Interviewer: The target is a STAS/SEC14 domain-containing protein from Alteromonadaceae, with this sequence: MKTQNAYNAILNGNILITTVVGIINRDNTRKVFNQLKVQIPQLDGAPWGNLVDVRQWGLSSADINDSLVDLELWVRKHGRTHLVFVMGTENAGIKKFTLEQYLGNNLQKEKVKLVETKSEALTWLGKSGFHLAIDN

The starting design is a 71-residue minibinder: SELERIKKKLQKVLPKAKGAKKEDIPALRKELNAIHNMVAEFVNKGGSMDTKMKKQVLDLLIQIRDIKRAL

Computed backbone of the complex, before any changes:
Amino acid sequence: MKTQNAYNAILNGNILITTVVGIINRDNTRKVFNQLKVQIPQLDGAPWGNLVDVRQWGLSSADINDSLVDLELWVRKHGRTHLVFVMGTENAGIKKFTLEQYLGNNLQKEKVKLVETKSEALTWLGKSGFHLAIDN
Amino acid sequence: SELERIKKKLQKVLPKAKGAKKEDIPALRKELNAIHNMVAEFVNKGGSMDTKMKKQVLDLLIQIRDIKRAL
């Protein structure tokens, strides 16, 4: 069932785990941006990695662009150094094209990666010192 | 098919966008955004797509981007 839309971001250790399900729009993006503004300052300026799970992403509505640009500018300014998209196998080419429209040349940077699985994403982030928190 | 329906809608926008008057550009952007949203809904609800369908979707997204950039 893919009729639910969800866009959520939870900081876990020094990795922000972002999940995208269905179609996202300007309103979801603004809500996620507000979540980041509360959570990221808890890192006190330390760098962090972002795992963005787009396996269930149904693309975005046309109204999202300005909100995504603002979000991207903010996170780069506030300590995000590594970005990895968990693409899965379904529609990976279409998703990659769409990400290129949002990120431009930033998608080509060496600290941005597209992987198939969440495990690959966590392994890649771990090589740069980014890890999920250990629960007590 | 739904992709052919979307393609026909986009084809009707092409002549309007070429040589568009400044006053008409906001309405044309709204038409293109609506077509984009139809493509997104198709991808979200369409289930598994074969290679031909994936290429058609990508071609539509590219055309929409290019028309919007030319406005």

Designer: Every effect here comes from comparing predicted complexes, so structures and outcomes alike are computed rather than measured.

Interviewer: What does I62K, in the binder's third helix, do?

Designer: Predicted affinity increases, and this variant becomes the reference, the design that subsequent mutations build on. Lysine lies against target F97 as isoleucine does, and binder A40 gains a contact with target L59. Lysine may suit a partly exposed site, offering its carbon chain to the ring and its charge to water.

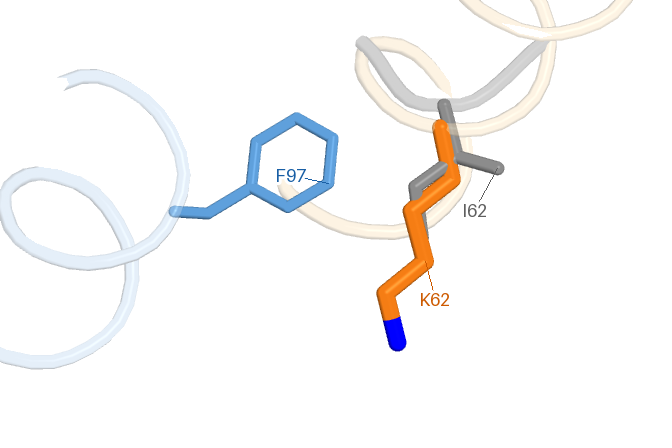
I62K beside target F97, with the old side chain in gray, the new one in orange and target residues in blue. Each close-up shows one of several predicted models, with close polar atoms joined by dashes; the description keeps to bonds found in a majority of the models.

Interviewer: And G46E, in the loop after the second helix?

Designer: Predicted affinity is essentially unchanged, so glycine stays. Neither residue keeps a steady contact with the target. Binder G47 gains a backbone hydrogen bond to target N91, without evident benefit.

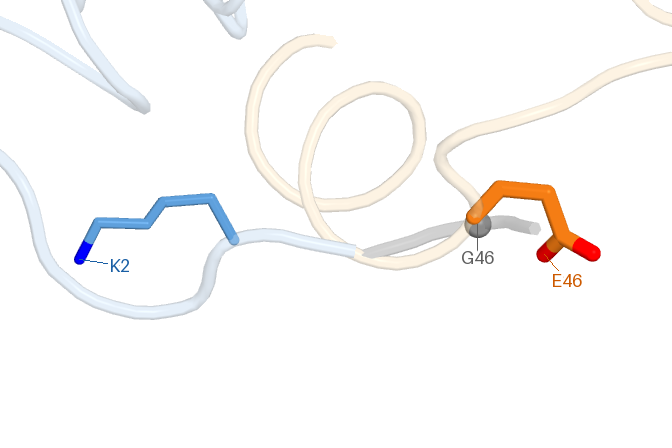
G46E, shown with target K2.

Interviewer: What about N44P, in the second helix?

Designer: That brings a large predicted loss. Asparagine rests against target G22, I23 and G58, whereas the proline variant cannot be placed on the target with confidence. Proline lacks the backbone NH that helices use for hydrogen bonding, so it probably distorts this stretch.

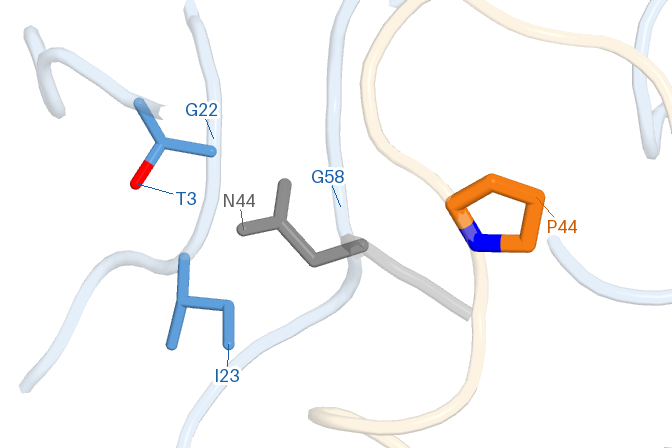
N44P overlaid on the earlier design's pose, with target T3, G22, I23 and G58.

Interviewer: How does H36F, earlier in that helix, fare?

Designer: Predicted affinity decreases. Both rings touch target S61 and A62, but phenylalanine cannot make histidine's hydrogen bond to the backbone of target S60. That is a likely cause, although binder E41 also loses contact with target I23.

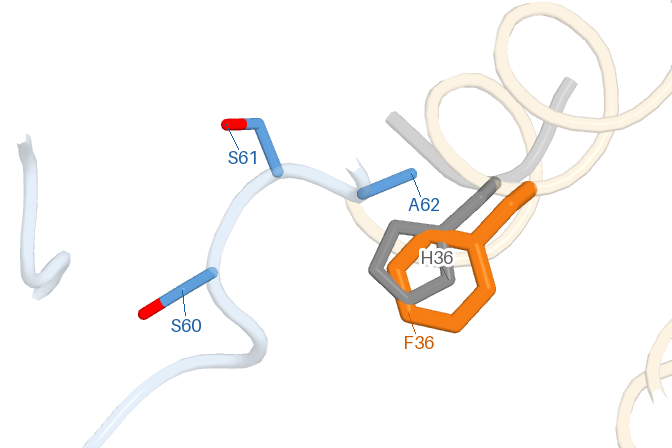
H36F with target S60, S61 and A62.

Interviewer: What happens next door with N37D?

Designer: There is a predicted gain, and the reference now carries I62K/N37D. Like asparagine, aspartate sits against target S61 and hydrogen-bonds to the backbone of target A62. The unchanged contacts don't explain the gain, but a charged carboxylate of the same size may accept that bond more strongly.

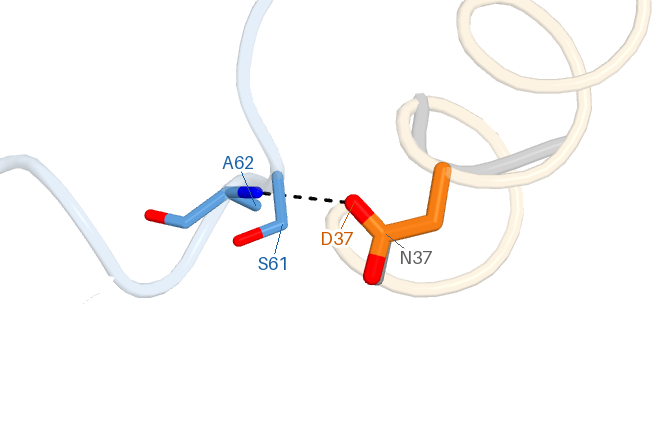
N37D with target S61 and A62.

Interviewer: Back in the binder's loop, what does G47S do?

Designer: It leaves predicted affinity about level and is not kept. Glycine and serine both only graze target E90, so the added hydroxyl seems to find no useful partner.

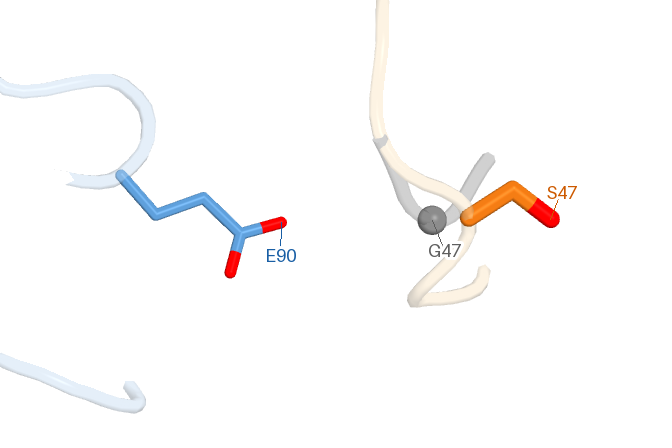
G47S with target E90.

Interviewer: And N33A, in the second helix?

Designer: The prediction hardly moves, and N33 stays. Asparagine leans on target A62, while the shorter alanine scarcely reaches it, which suggests that this contact contributes little.

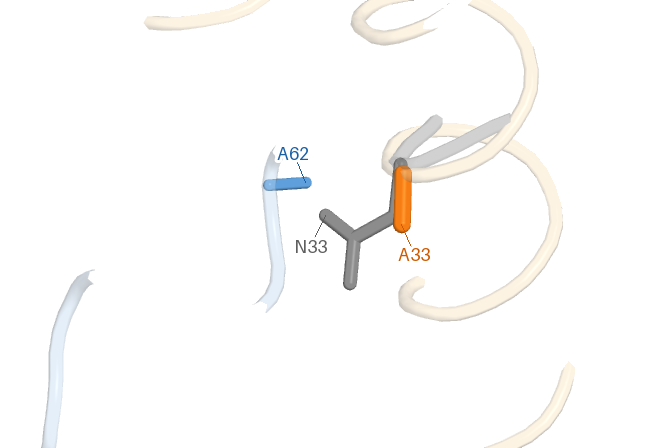
N33A with target A62.

Interviewer: What comes of L58Y, in the third helix?

Designer: Predicted affinity decreases sharply. Tyrosine meets target F97 as leucine does, and binder R65 picks up a contact with target Q101, so the contacts alone don't account for it. A bulky, rigid ring with a polar tip may fit poorly in leucine's space.

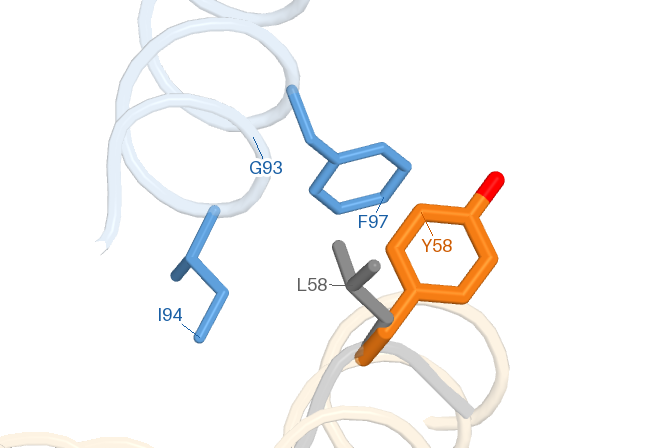
L58Y with target G93, I94 and F97.

Interviewer: What about reversing a charge in the second helix with E41K?

Designer: There is no appreciable change in predicted affinity, and the reference stands. Glutamate lies against target I23, which lysine only brushes. Apparently neither that contact nor the sign of the charge matters much.

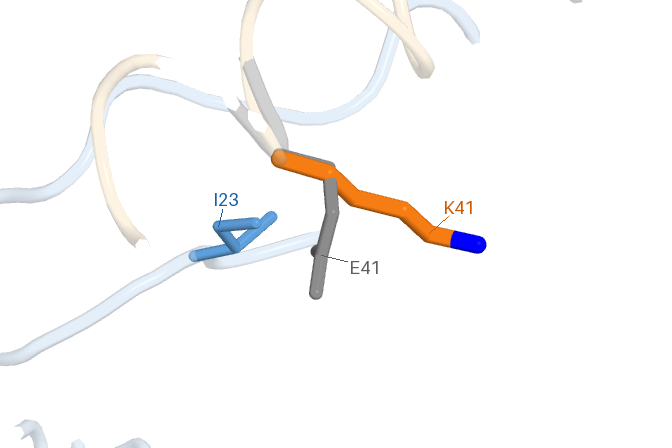
E41K with target I23.

Interviewer: Returning to binder position 58, how does L58Q do?

Designer: The predicted loss is large. Glutamine contacts target I94 instead of F97, and a new hydrogen bond from binder R65 to target Q101 does not compensate. Together with the tyrosine result, this suggests that the hydrophobic patch prefers a fully nonpolar side chain of leucine's size.

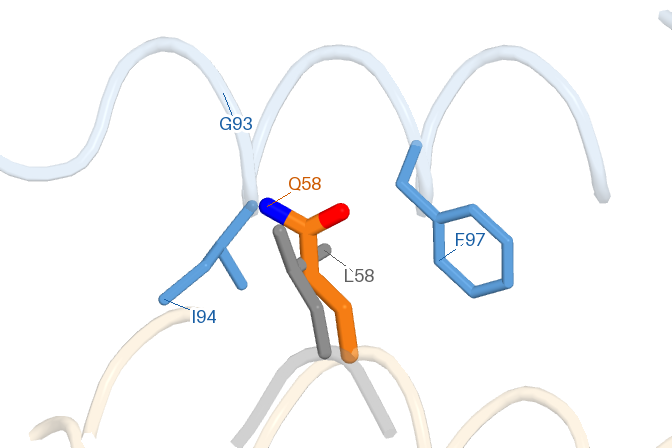
L58Q with target G93, I94 and F97.

Interviewer: And D37E, in the second helix?

Designer: Predicted affinity decreases steeply, so aspartate remains. Glutamate retains the contact with target S61 and the hydrogen bond to the target's A62 backbone. Its charge is the same, so length is the likely problem: an extra methylene may have to bend awkwardly to make a bond that asparagine and aspartate reach comfortably.

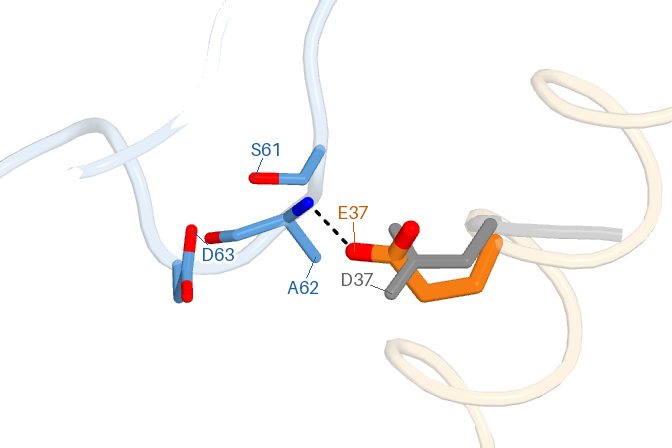
D37E with target S61, A62 and D63.

Interviewer: What does L61F do in the third helix?

Designer: It causes a large predicted loss. Leucine touches target F97, while phenylalanine also reaches target L59 and I94. Elsewhere, binder N44 gains packing and a backbone hydrogen bond with target L59, binder R65 meets target Q101, and binder E41 leaves target I23. Wider contact need not mean better fit, and the ring may be crowding the interface.

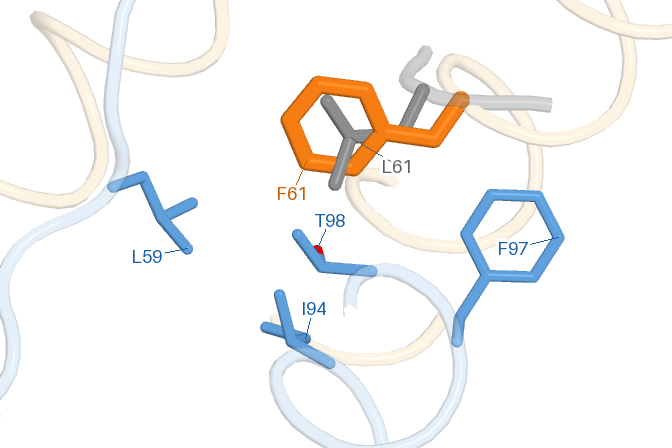
L61F with target L59, I94, F97 and T98.

Interviewer: How about A40Q, in the second helix?

Designer: Predicted affinity decreases greatly. Glutamine keeps alanine's contact with target L59, adds target I23 and hydrogen-bonds to the backbone of target G58. However, binder H36 loses its packing against target S61, as does binder E41 against target I23. The long polar side chain seems to make room at its neighbors' expense.

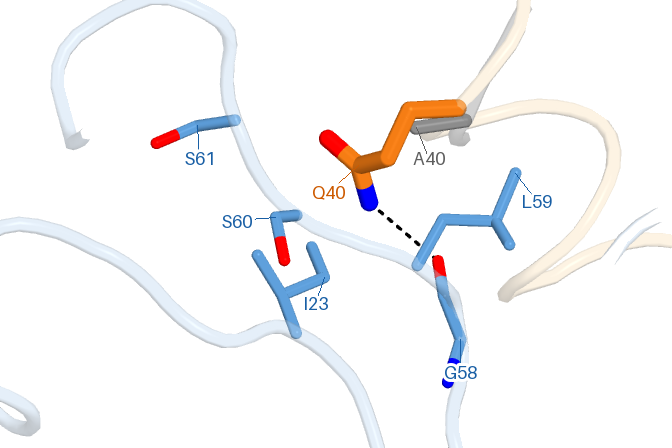
A40Q with target I23, G58, L59, S60 and S61.

Interviewer: What is the effect of M49L, in the binder's loop?

Designer: Predicted affinity holds steady, and methionine is retained. Either side chain makes only glancing contact with target N91 and I94, so this position appears peripheral.

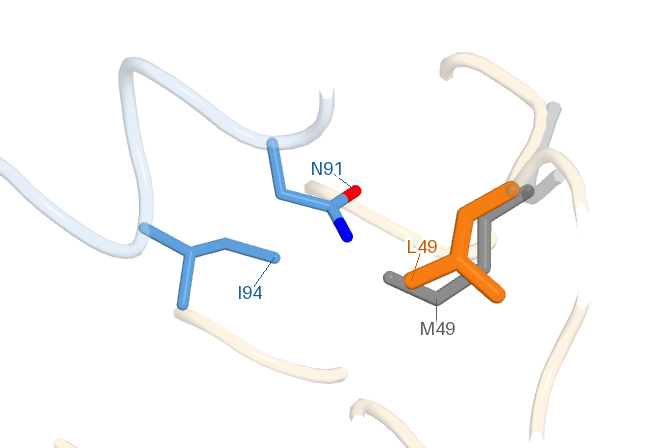
M49L with target N91 and I94.

Interviewer: And N44Q, in the second helix?

Designer: That gives a predicted loss. In the reference, asparagine nestles against target I23 and G58. Glutamine keeps I23 but leaves G58, touching target T3 and hydrogen-bonding to target N5 instead. The shorter amide probably matches the distance to the target's G58 loop better.

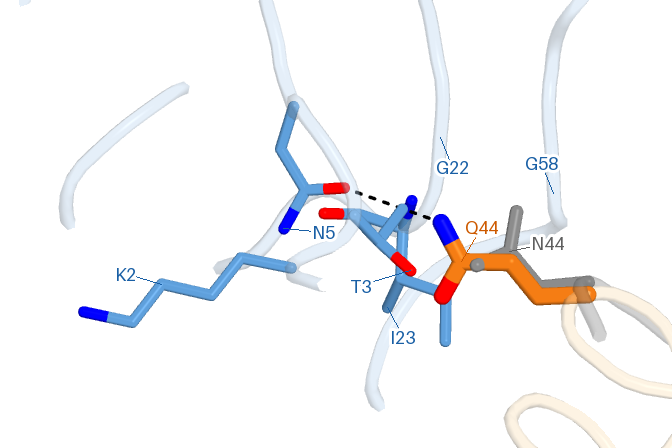
N44Q with target K2, T3, N5, G22, I23 and G58.

Interviewer: How does L61I, in the third helix, compare with the reference?

Designer: Predicted affinity decreases substantially. Both isomers contact target F97, so the contacts offer no explanation. Isoleucine branches closer to the backbone, and with phenylalanine also disfavored, the site seems to need leucine's shape as well as its hydrophobicity.

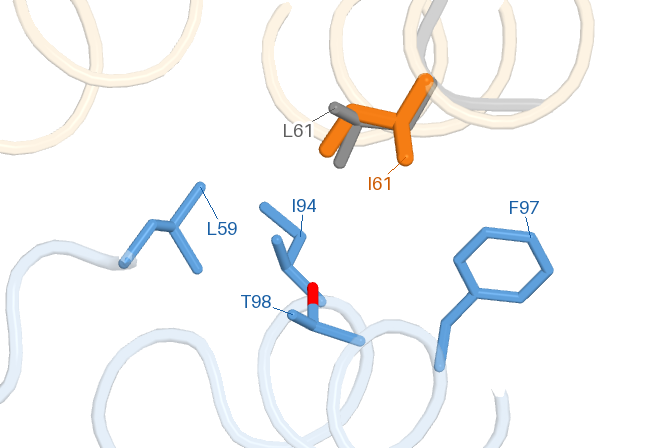
L61I with target L59, I94, F97 and T98.

Interviewer: What about A40V, in the second helix?

Designer: Predicted affinity increases, making I62K/N37D/A40V the reference. Alanine contacts target L59, whereas valine spans target I23 and L59. Binder N44 gains a hydrogen bond to the backbone of target G58, although binder E41 loses touch with I23. Valine plausibly fills a small hydrophobic gap for which glutamine is too long and polar.

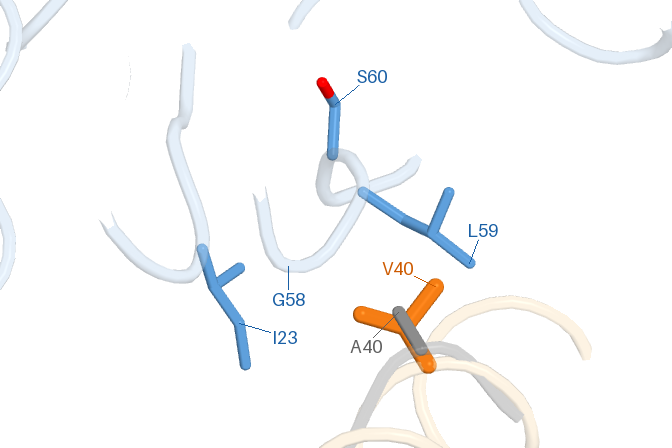
A40V with target I23, G58, L59 and S60.

Interviewer: What happens with H36L, a helical turn away?

Designer: The result is a predicted loss. Leucine still touches target A62 but gives up histidine's contact with target S61 and its hydrogen bond to the S60 backbone. Phenylalanine lacks that bond too, strengthening the inference that it matters.

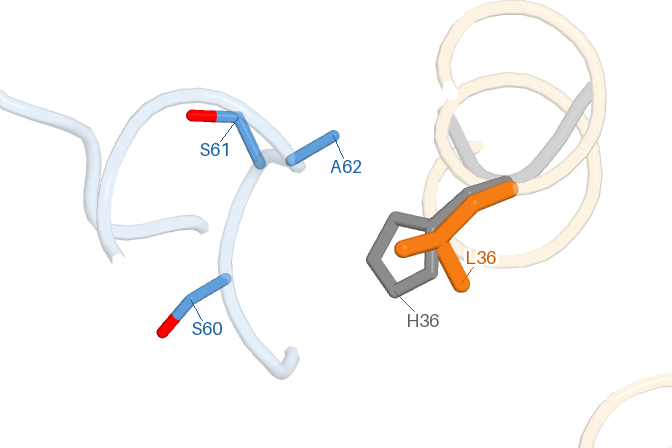
H36L with target S60, S61 and A62.

Interviewer: And R69H, in the third helix?

Designer: Predicted affinity is about the same, so arginine stays. Its hydrogen bond to target Q101 disappears, and histidine finds no lasting contact, while binder L58 gains one with target I94. The bond may be worth little, or the new packing may offset its loss.

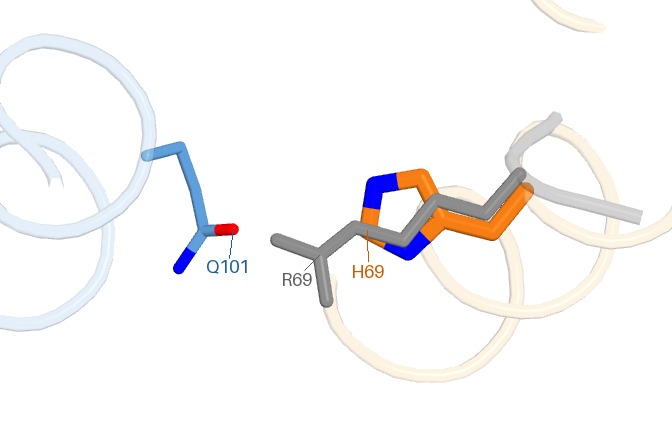
R69H with target Q101.

Interviewer: Which design comes out best overall?

Designer: The I62K/N37D/A40V variant, with a large predicted gain over the start and a confidently modelled interface. Its sequence is: SELERIKKKLQKVLPKAKGAKKEDIPALRKELNAIHDMVVEFVNKGGSMDTKMKKQVLDLLKQIRDIKRAL

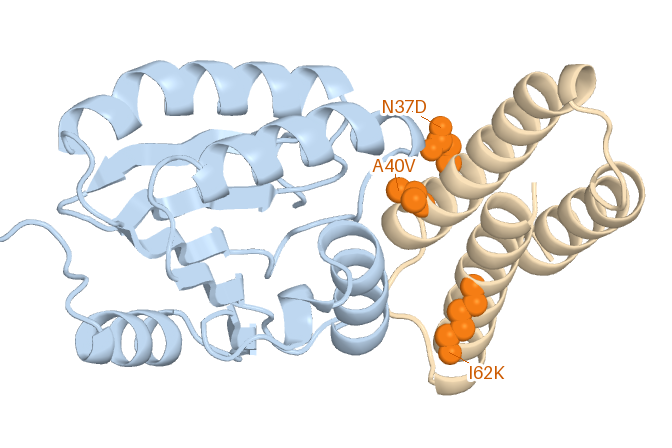
The whole final complex, with the target in pale blue, the binder in pale orange and the side chains changed by I62K/N37D/A40V as orange spheres.

Interviewer: So what does this target want from a binder?

Designer: The predictions favor closely sized side chains on two helices. The binder's second helix meets target loops, where exposed backbone offers hydrogen bonds: binder H36 pairs with target S60, D37 with target A62, and N44 with target G58. Histidine, a short acid and a short amide suit those respective sites, and N44 also bonds to target K2 in the final design. Between them, a compact hydrophobic valine at binder position 40 bridges target I23 and L59.

The third helix covers the target's hydrophobic I94 and F97. Predictions favor leucine at binder positions 58 and 61, and lysine over isoleucine at 62, all against F97. Binder V43, K54, V57 and R65 also line the interface, but no variant tests them.

Interviewer: And what should a binder avoid?

Designer: The predictions disfavor proline at binder position 44, longer side chains at 37 and 44, glutamine at 40, nonpolar replacements for H36, and bulkier, polar or differently branched substitutes in the leucine pair. The mutations tried at 33, 41, 46, 47, 49 and 69 make little difference. Added contacts alone are a poor guide, since predicted affinity appears to depend more on how well each side chain fits.